Student: The target is a YbjN domain-containing protein from Cyanophyceae: MSSRLESDIVQMLNEDGWNLVPDKKQGLYVTSFEGENGIYQLYLNVMNLDNQLLITYSYIPIKSPKDKIAAVALLLNKINRELYFGNFEIDYTNGEIAFRNGMHFLGEEFTKYMAVNTISSCAFTVDKYFPAIKFLINTKISPEDALKQVKRDRSSP

The starting design is an 86-residue minibinder: METVEIEMTKKDLKKVVKAMRDVLEKKGMELIKFEYGGDLLAYYSDDVQKFVVVLFDPDDMNKNVELYLTEKEFEKLIKIFEKYLN

This is the structural model for those sequences.
């Protein structure tokens, strides 16, 4: 069941070209985003009972093997300290890595701008950090070296 | 025992030489994706103070070979690749 607010948010995003579709089994909306570094599923959930929340999240499209979970957690913590909004998390039981961004809002003051920024931030943040996470999982690169390469990509000409 | 087989075009090899020269100079990181599959990652590791070249298998990203090289060894490898461009 969608509320008027949920329908408005999904309509705003789909007018911006995000192509969100309902996932009835999970009770949320899903779309696919092709970034520079991979293809990601983006999930959107609107909770409007006691709290007016917009939750967006996505998964890094690989899981950490058990022996890399601690190193990935360290890398994710270093990344999170640089983020203004949202955070990465890793499930220690299965190595699943997610980026989660949540937002409180108050009714009709929620704008298309805010909706687009929330989902865009989720999509671009996952895409930005996926290579560092992938290299950490698939090679012997350290968290420090992986993070330094992402930061060096930001250096001015 | 681990082997990775990669087919490189001359265009791929030019990208590899340029990327490795940039890594040698700036001690950064570069990734080259090959036309017929597989990748080369080159970077300088501050942790072990060596240049690293990683070759990823075209069919399995988890299958890779990593070379840890001194600066002289890394530059020598670049010169070998440059020789095959001529």
């Amino acid at each position: 069941m969608s509320s008027r607010l949920e329908s408005d948010i999904v309509q705003m995003l789909n007018e911006d070209g995000w192509n969100l579709v309902p996932d009835k089994k999970q009770g949320l909306y899903v779309t696919s985003f092709e970034g520079e570094n991979g293809i990601y599923q983006l999930y959107l959930n609107v909770m409007n009972l006691d709290n007016q929340l917009l939750i967006t999240y996505s998964y890094i499209p690989i899981k950490s093997p058990k022996d890399k979970i601690a190193a990935v957690a360290l890398l994710l913590n270093k990344i999170n300290r640089e983020l203004y909004f949202g955070n990465f998390e890793i499930d220690y039981t299965n190595g699943e890595i997610a980026f989660r961004n949540g937002m409180h809002f108050l009714g009709e003051e929620f704008t298309k701008y805010m909706a687009v920024n929330t989902i865009s931030s989720c999509a671009f943040t996952v895409d930005k950090y996926f290579p560092a996470i992938k290299f950490l999982i698939n090679t012997k690169i350290s968290p420090e070296d992986a993070l330094k390469q992402v930061k060096r990509d930001r250096s001015s000409p | 025992m681990e082997t990775v087989e990669i087919e490189m075009t001359k265009k791929d090899l030019k990208k590899v030489v340029k990327a490795m020269r940039d890594v040698l100079e700036k001690k950064g990181m570069e990734l080259i994706k090959f036309e017929y599959g597989g990748d080369l990652l080159a970077y300088y590791s501050d942790d072990v103070q060596k240049f690293v070249v990683v070759l990823f298998d075209p069919d399995d990203m988890n299958k890779n070979v990593e070379l840890y090289l001194t600066e002289k060894e890394f530059e020598k490898l670049i010169k070998i690749f440059e020789k095959y461009l001529n």

Where do they meet?

Tutor: The binder lays its sheet across the target's Phe135, Thr139 and Ile141, a largely nonpolar patch. Around it the target has polar and charged residues, including Lys134, Asn138, Ser142, Asp145, Lys148, Gln149 and Arg152. All structures and effects on binding here are computed predictions, not measurements.

Student: Do D47E and E66Y damage the interface?

Tutor: Yes, predicted binding suffers badly. The binder's loop residue Asp47 hydrogen-bonds to the target's Ser142, while Glu66, on strand 4, rests against the target's Thr139 and Lys140 and bonds to the Lys140 backbone. The variant has no reliable placement. A bulky tyrosine may spoil that backbone bond, but either swap could be responsible.

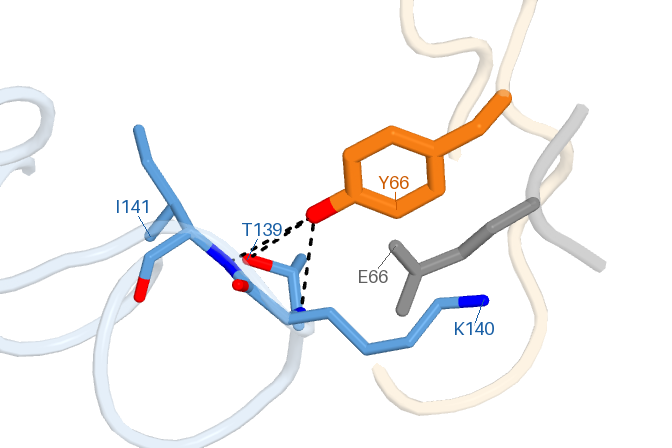
E66Y beside the target's Thr139, Lys140 and Ile141, with the old side chain gray, the new one orange and target residues blue. Here and below, any dashes link polar atoms that lie close in one sampled model; only those that persist from model to model count as bonds in the text.

Student: Which way does affinity move with L31A and S45E?

Tutor: Downward, by prediction. Leu31, on binder strand 1, contacts the target's Phe135, and Ser45, on strand 2, hydrogen-bonds to the target's Asp145. With the swaps, docking becomes uncertain. Alanine offers less surface, and glutamate puts an acid beside an acid, which plausibly causes repulsion.

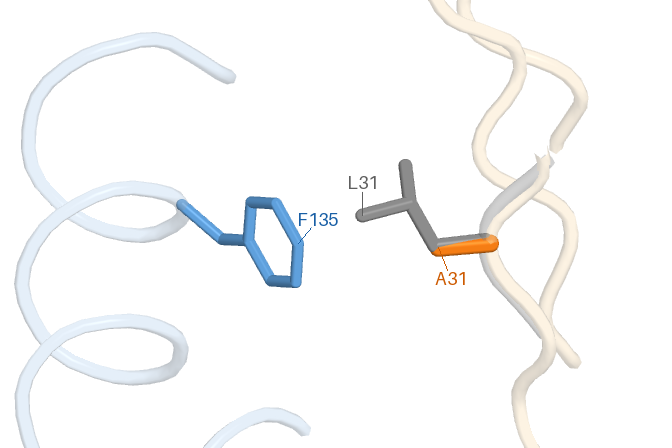
L31A by the target's Phe135, with the variant laid onto the earlier design's pose.

Student: If the binder carried K26D and G28Y, would it bind more strongly?

Tutor: No, binding is expected to weaken sharply, with no clear bound arrangement. Neither Lys26, in binder helix 1, nor Gly28, in the following loop, steadily touches the target, so contacts don't explain this. Glycine may allow a turn that tyrosine cannot easily make.

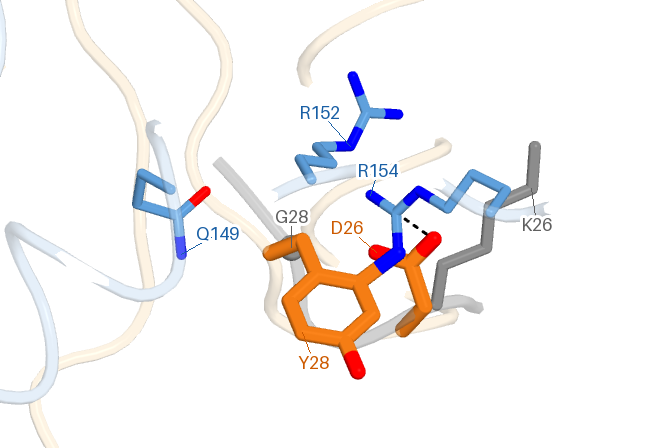
G28Y and K26D with the target's Gln149, Arg152 and Arg154.

Student: Would the D47Y and N64Y variant improve on the starting design?

Tutor: No, it is a large predicted setback. The binder's Asp47 bonds to the target's Ser142, and its Asn64, on strand 4, to the backbone of the target's Asn138. Aromatic rings probably cannot reproduce the geometry of these short polar side chains, though the variant's position is too uncertain to tell.

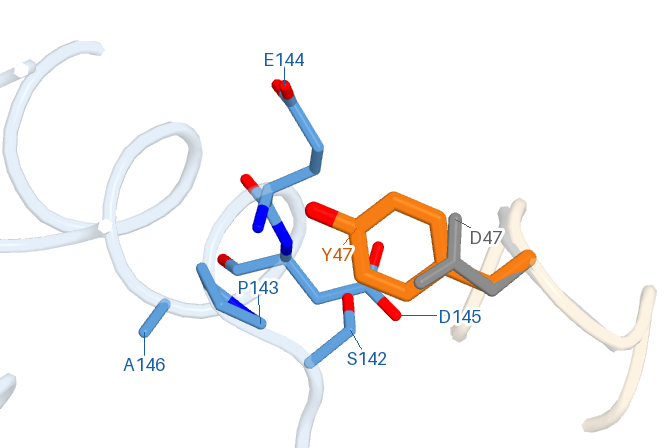
D47Y near the target's Ser142, Pro143, Glu144, Asp145 and Ala146, with the variant laid onto the earlier design's pose.

Student: Does the M29S and N62D variant bind less or more avidly?

Tutor: Less avidly, as modelled, and it has no dependable fit. Met29, on binder strand 1, lies against the target's Phe135 and Gln149, while the binder's loop residue Asn62 only grazes the target's Asn138. A polar serine may suit the methionine's spot poorly, or the added charge may be unwelcome.

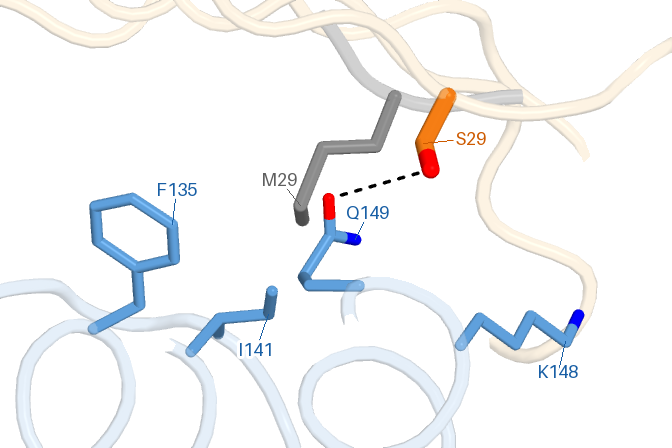
M29S among the target's Phe135, Ile141, Lys148 and Gln149.

Student: Do K27E and Y43N reduce binding?

Tutor: Yes, computed binding falls steeply, leaving the placement unresolved. The binder's loop residue Lys27 has no stable contact, but Tyr43, on strand 2, covers the target's Ile141. Trading that ring for a small amide is the likelier cause, although the charge reversal may contribute.

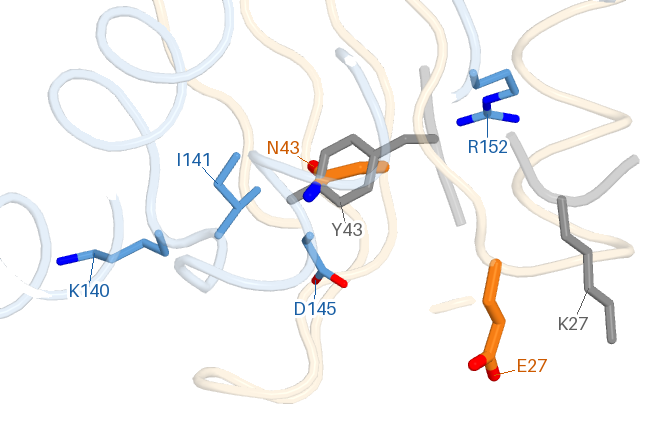
Y43N and K27E with the target's Lys140, Ile141, Asp145 and Arg152.

Student: Do K26D and D39E harm the interface?

Tutor: No, they are predicted to benefit binding, and this variant becomes the current lead. Binder position 26 still has no lasting contact. On strand 2, the longer Glu39 just reaches the target's Phe135, where Asp39 has no partner, while the binder's Asp47 loses its bond to the target's Ser142. These contacts explain little, though a more negative binder may suit the site's basic residues. Since K26D is tolerated here, G28Y looks the likelier culprit in the earlier pair.

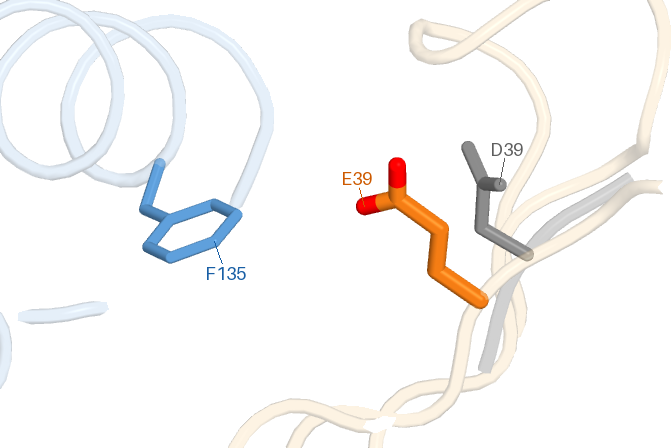
D39E beside the target's Phe135.

Student: Where does affinity go with E39T and D47I?

Tutor: Far downward in the prediction. In the current lead, Glu39 brushes the target's Phe135 and Asp47 rests on the target's Ser142, whereas the variant cannot be placed with confidence. Threonine has less reach, and isoleucine brings a greasy group to a polar edge, so either could hurt.

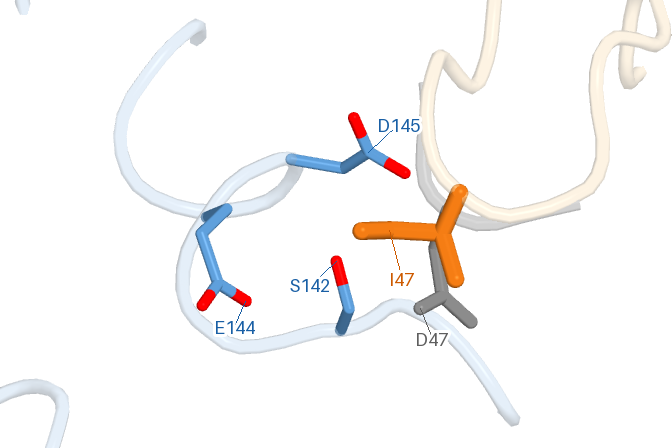
D47I near the target's Ser142, Glu144 and Asp145.

Student: With E30D and L31S, would binding get stronger?

Tutor: Yes, it is expected to strengthen, and both swaps join the current lead. On binder strand 1, Asp30 gives up Glu30's faint touch on the target's Arg152, while Ser31 still meets the target's Phe135 as leucine does. The binder's Glu39 now settles against that ring too, perhaps because serine leaves room. Its Asp47 regains the bond to the target's Ser142. The gain comes despite the binder's Lys33 nearing the target's like-charged Lys134, and its Glu66 leaving the target's Thr139.

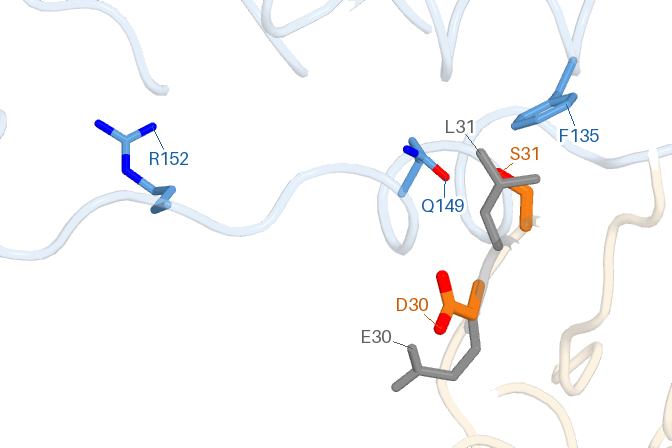
L31S and E30D with the target's Phe135, Gln149 and Arg152.

Student: Would adopting Y43E and Y44L improve the current lead?

Tutor: No, the predicted setback is severe, with no convincing docked position. In the lead, Tyr43 lies on the target's Ile141 and Asp145, and neighbouring Tyr44 makes a backbone hydrogen bond to the target's Lys148. Glutamate would remove the ring and face an acid. Both variants that replace Tyr43 fare badly, which suggests the ring matters, though neither isolates it.

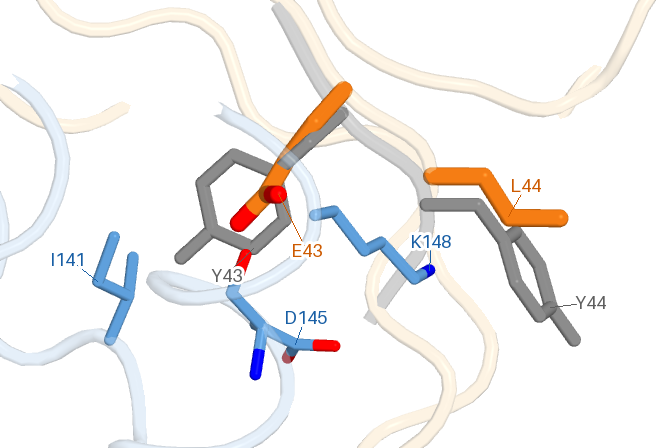
Y43E and Y44L with the target's Ile141, Asp145 and Lys148.

Student: Is binding less or more avid with M29A and N62T?

Tutor: More avid, as computed, so both swaps are carried forward. The binder's Ala29 keeps the contacts that Met29 now has with the target's Lys148 and Gln149, and adds a backbone hydrogen bond to the target's Arg152. Its Thr62, like the asparagine, only skims the target's Asn138.

Elsewhere the binder's Asp30 meets the target's Arg152, its Lys33 bonds to the target's Asn37 backbone, and its Val54 reaches the target's Thr139. Its Ser45 and Asp47 lose their hydrogen bonds, but Asp47 also escapes the charge of the target's Asp145. A small nonpolar side chain may let strand 1 sit closer. The earlier serine is small too, but it is polar and comes with a different partner swap, so the credit stays shared.

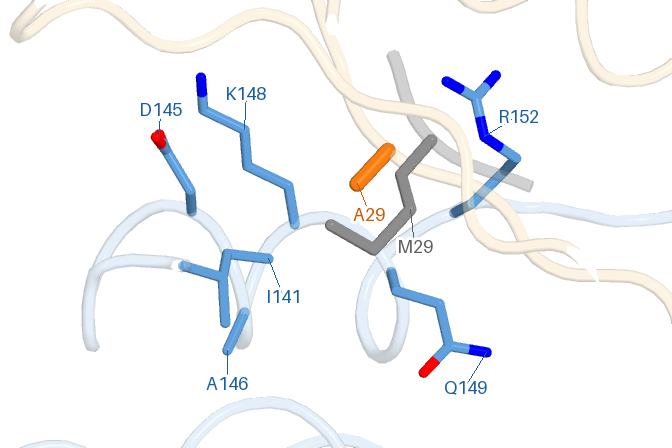
M29A among the target's Ile141, Asp145, Ala146, Lys148, Gln149 and Arg152.

Student: Do R21K and M61L weaken binding?

Tutor: No, predicted binding holds, and the lead is unchanged. Binder position 21, in helix 1, stays positive and out of steady contact. The binder's loop residue Met61 touches the target's Lys134 and Phe135, and leucine keeps only the former, at no evident cost.

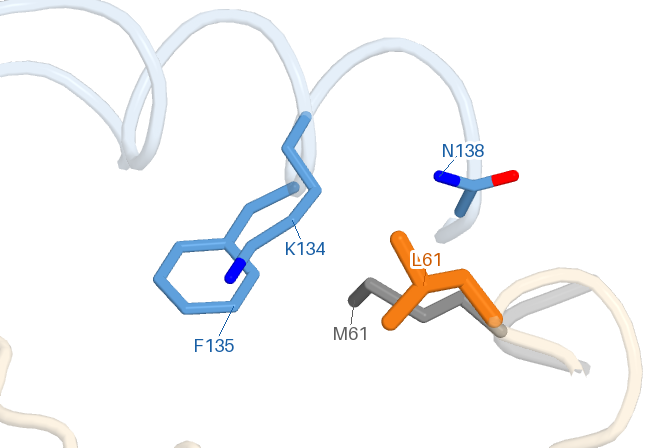
M61L beside the target's Lys134, Phe135 and Asn138.

Student: Is the interface damaged by I32D and K33Y?

Tutor: Yes, modelled binding suffers greatly, and the binder shifts. On its strand 1, Tyr33 loses Lys33's bond to the target's Asn37 backbone, while Asp32 grazes the target's Lys151, where Ile32 has no steady partner. The lead's salt bridge from Asp26 to the target's Arg152 also goes, as do the contacts of its Lys27 and Ala29 with the target's Lys148. The binder's Ser45 and Asp47 recover their hydrogen bonds without rescuing it, which suggests that the seating of strand 1 matters more.

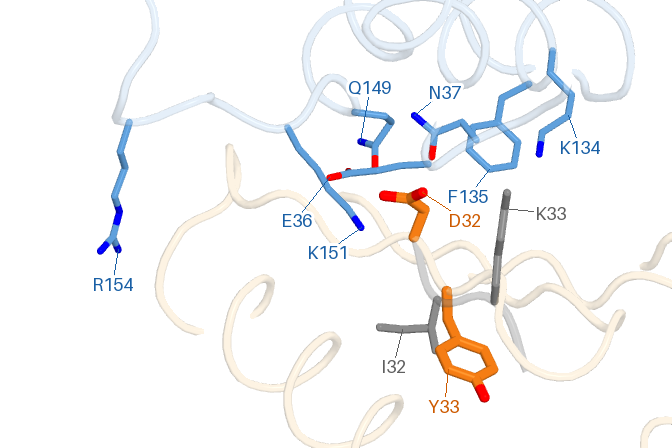
K33Y and I32D with the target's Glu36, Asn37, Lys134, Phe135, Gln149, Lys151 and Arg154.

Student: In which direction do Q49E and L55I move affinity?

Tutor: Neither, as predicted affinity stays about level. Both positions are on binder strand 3, and neither engages the target before or after. The binder's Val54 slips off the target's Thr139, so that contact seems dispensable. The lead stays.

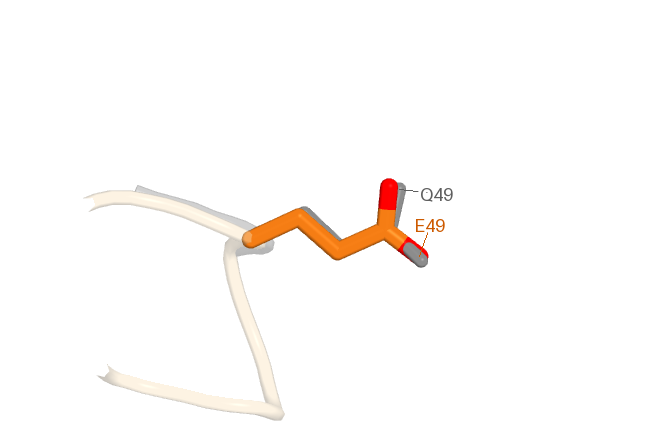
Q49E, with no target residue close enough to be drawn.

Student: If the binder carried D47K and M61L, would it hold more tightly?

Tutor: No, binding is expected to stay about the same, and neither swap is kept. The lead's Asp47 hardly reaches the target's Ser142, and lysine makes no regular contact, which may be why reversing the charge is tolerated. The binder's Leu61 again touches only the target's Lys134. Its Ser31 gains a bond to the target's Gln149, while its Val54 loses contact.

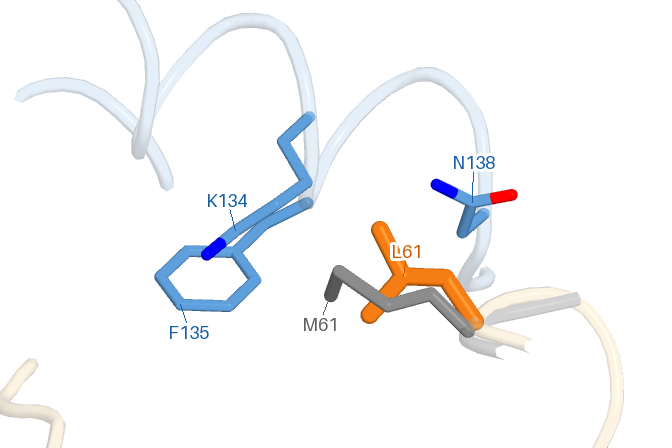
M61L with the target's Lys134, Phe135 and Asn138.

Student: Would the E5T and F74Y variant be an improvement?

Tutor: No, it is a lateral change by prediction, so the lead stands. Binder positions 5, in a loop, and 74, in helix 2, have no stable target contact with either side chain. The binder's Val54 again parts from the target's Thr139 with little effect.

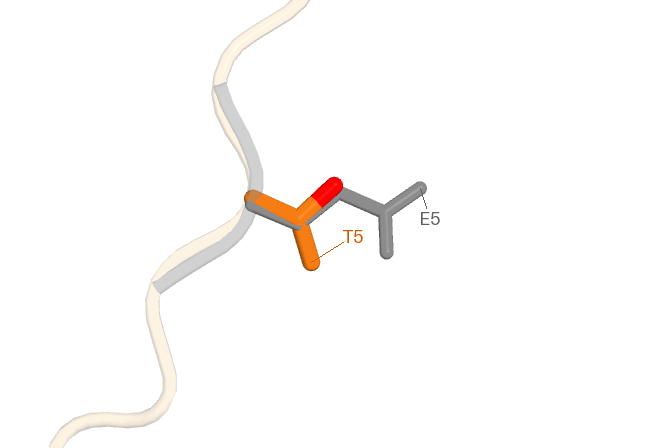
E5T, with no target residue near enough to be drawn.

Student: Does the L55I and M61L variant bind less or more avidly than the current lead?

Tutor: About equally, as modelled, and it is not adopted. Binder position 55 remains out of contact, while Leu61 keeps the target's Lys134 and trades its Phe135 for Asn138. Leucine appears to be an adequate nonpolar stand-in for methionine here.

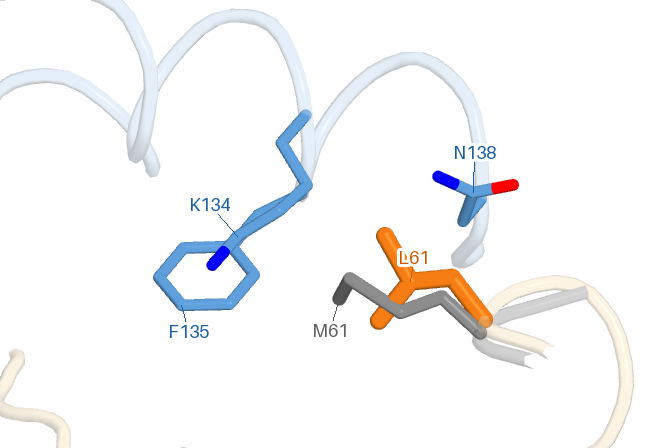
M61L next to the target's Lys134, Phe135 and Asn138.

Student: Which design is best overall?

Tutor: The one carrying K26D, M29A, E30D, L31S, D39E and N62T. It is predicted to bind far better than the start, with a confidently modelled interface: METVEIEMTKKDLKKVVKAMRDVLEDKGADSIKFEYGGELLAYYSDDVQKFVVVLFDPDDMTKNVELYLTEKEFEKLIKIFEKYLN

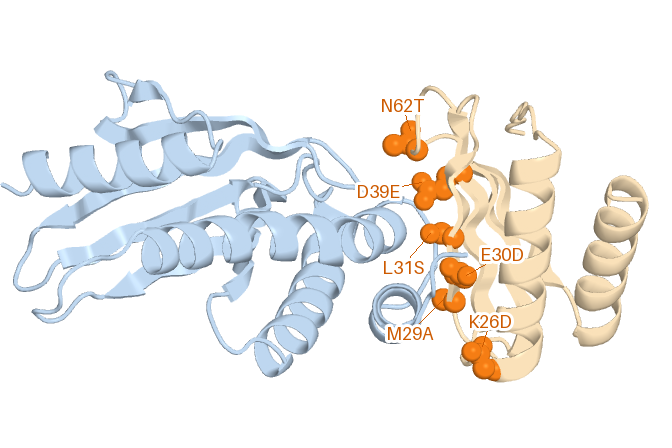
The whole final complex, with the target pale blue, the binder pale orange and the side chains that differ from the start as orange spheres.

Student: What does this target want from a binder?

Tutor: The predictions favor a nonpolar centre, with the binder's Leu41 and Phe56 on the target's Phe135, Phe56 also on its Thr139, and the aromatic Tyr43 over its Ile141. Beside these, they favor small side chains on binder strand 1, Ala29 and Ser31.

Around that centre, they favor acids facing the target's basic residues. In the final model the binder's Asp26 forms a salt bridge with the target's Arg152, its Asp30 with Arg152 and Arg154, and its Glu39 and Asp46 with Lys134 and Lys148 respectively. They also favor keeping the binder's polar Lys33, Asn64 and Glu66, which bond to the target's backbone at Asn37, Asn138 and Lys140.

They disfavor binders that lose the Tyr43 ring, put tyrosine at 28, 33, 64 or 66, place a bulky nonpolar group at 47, or add an acid opposite the target's Asp145. Because the swaps all come in pairs, each preference at a single position remains an inference.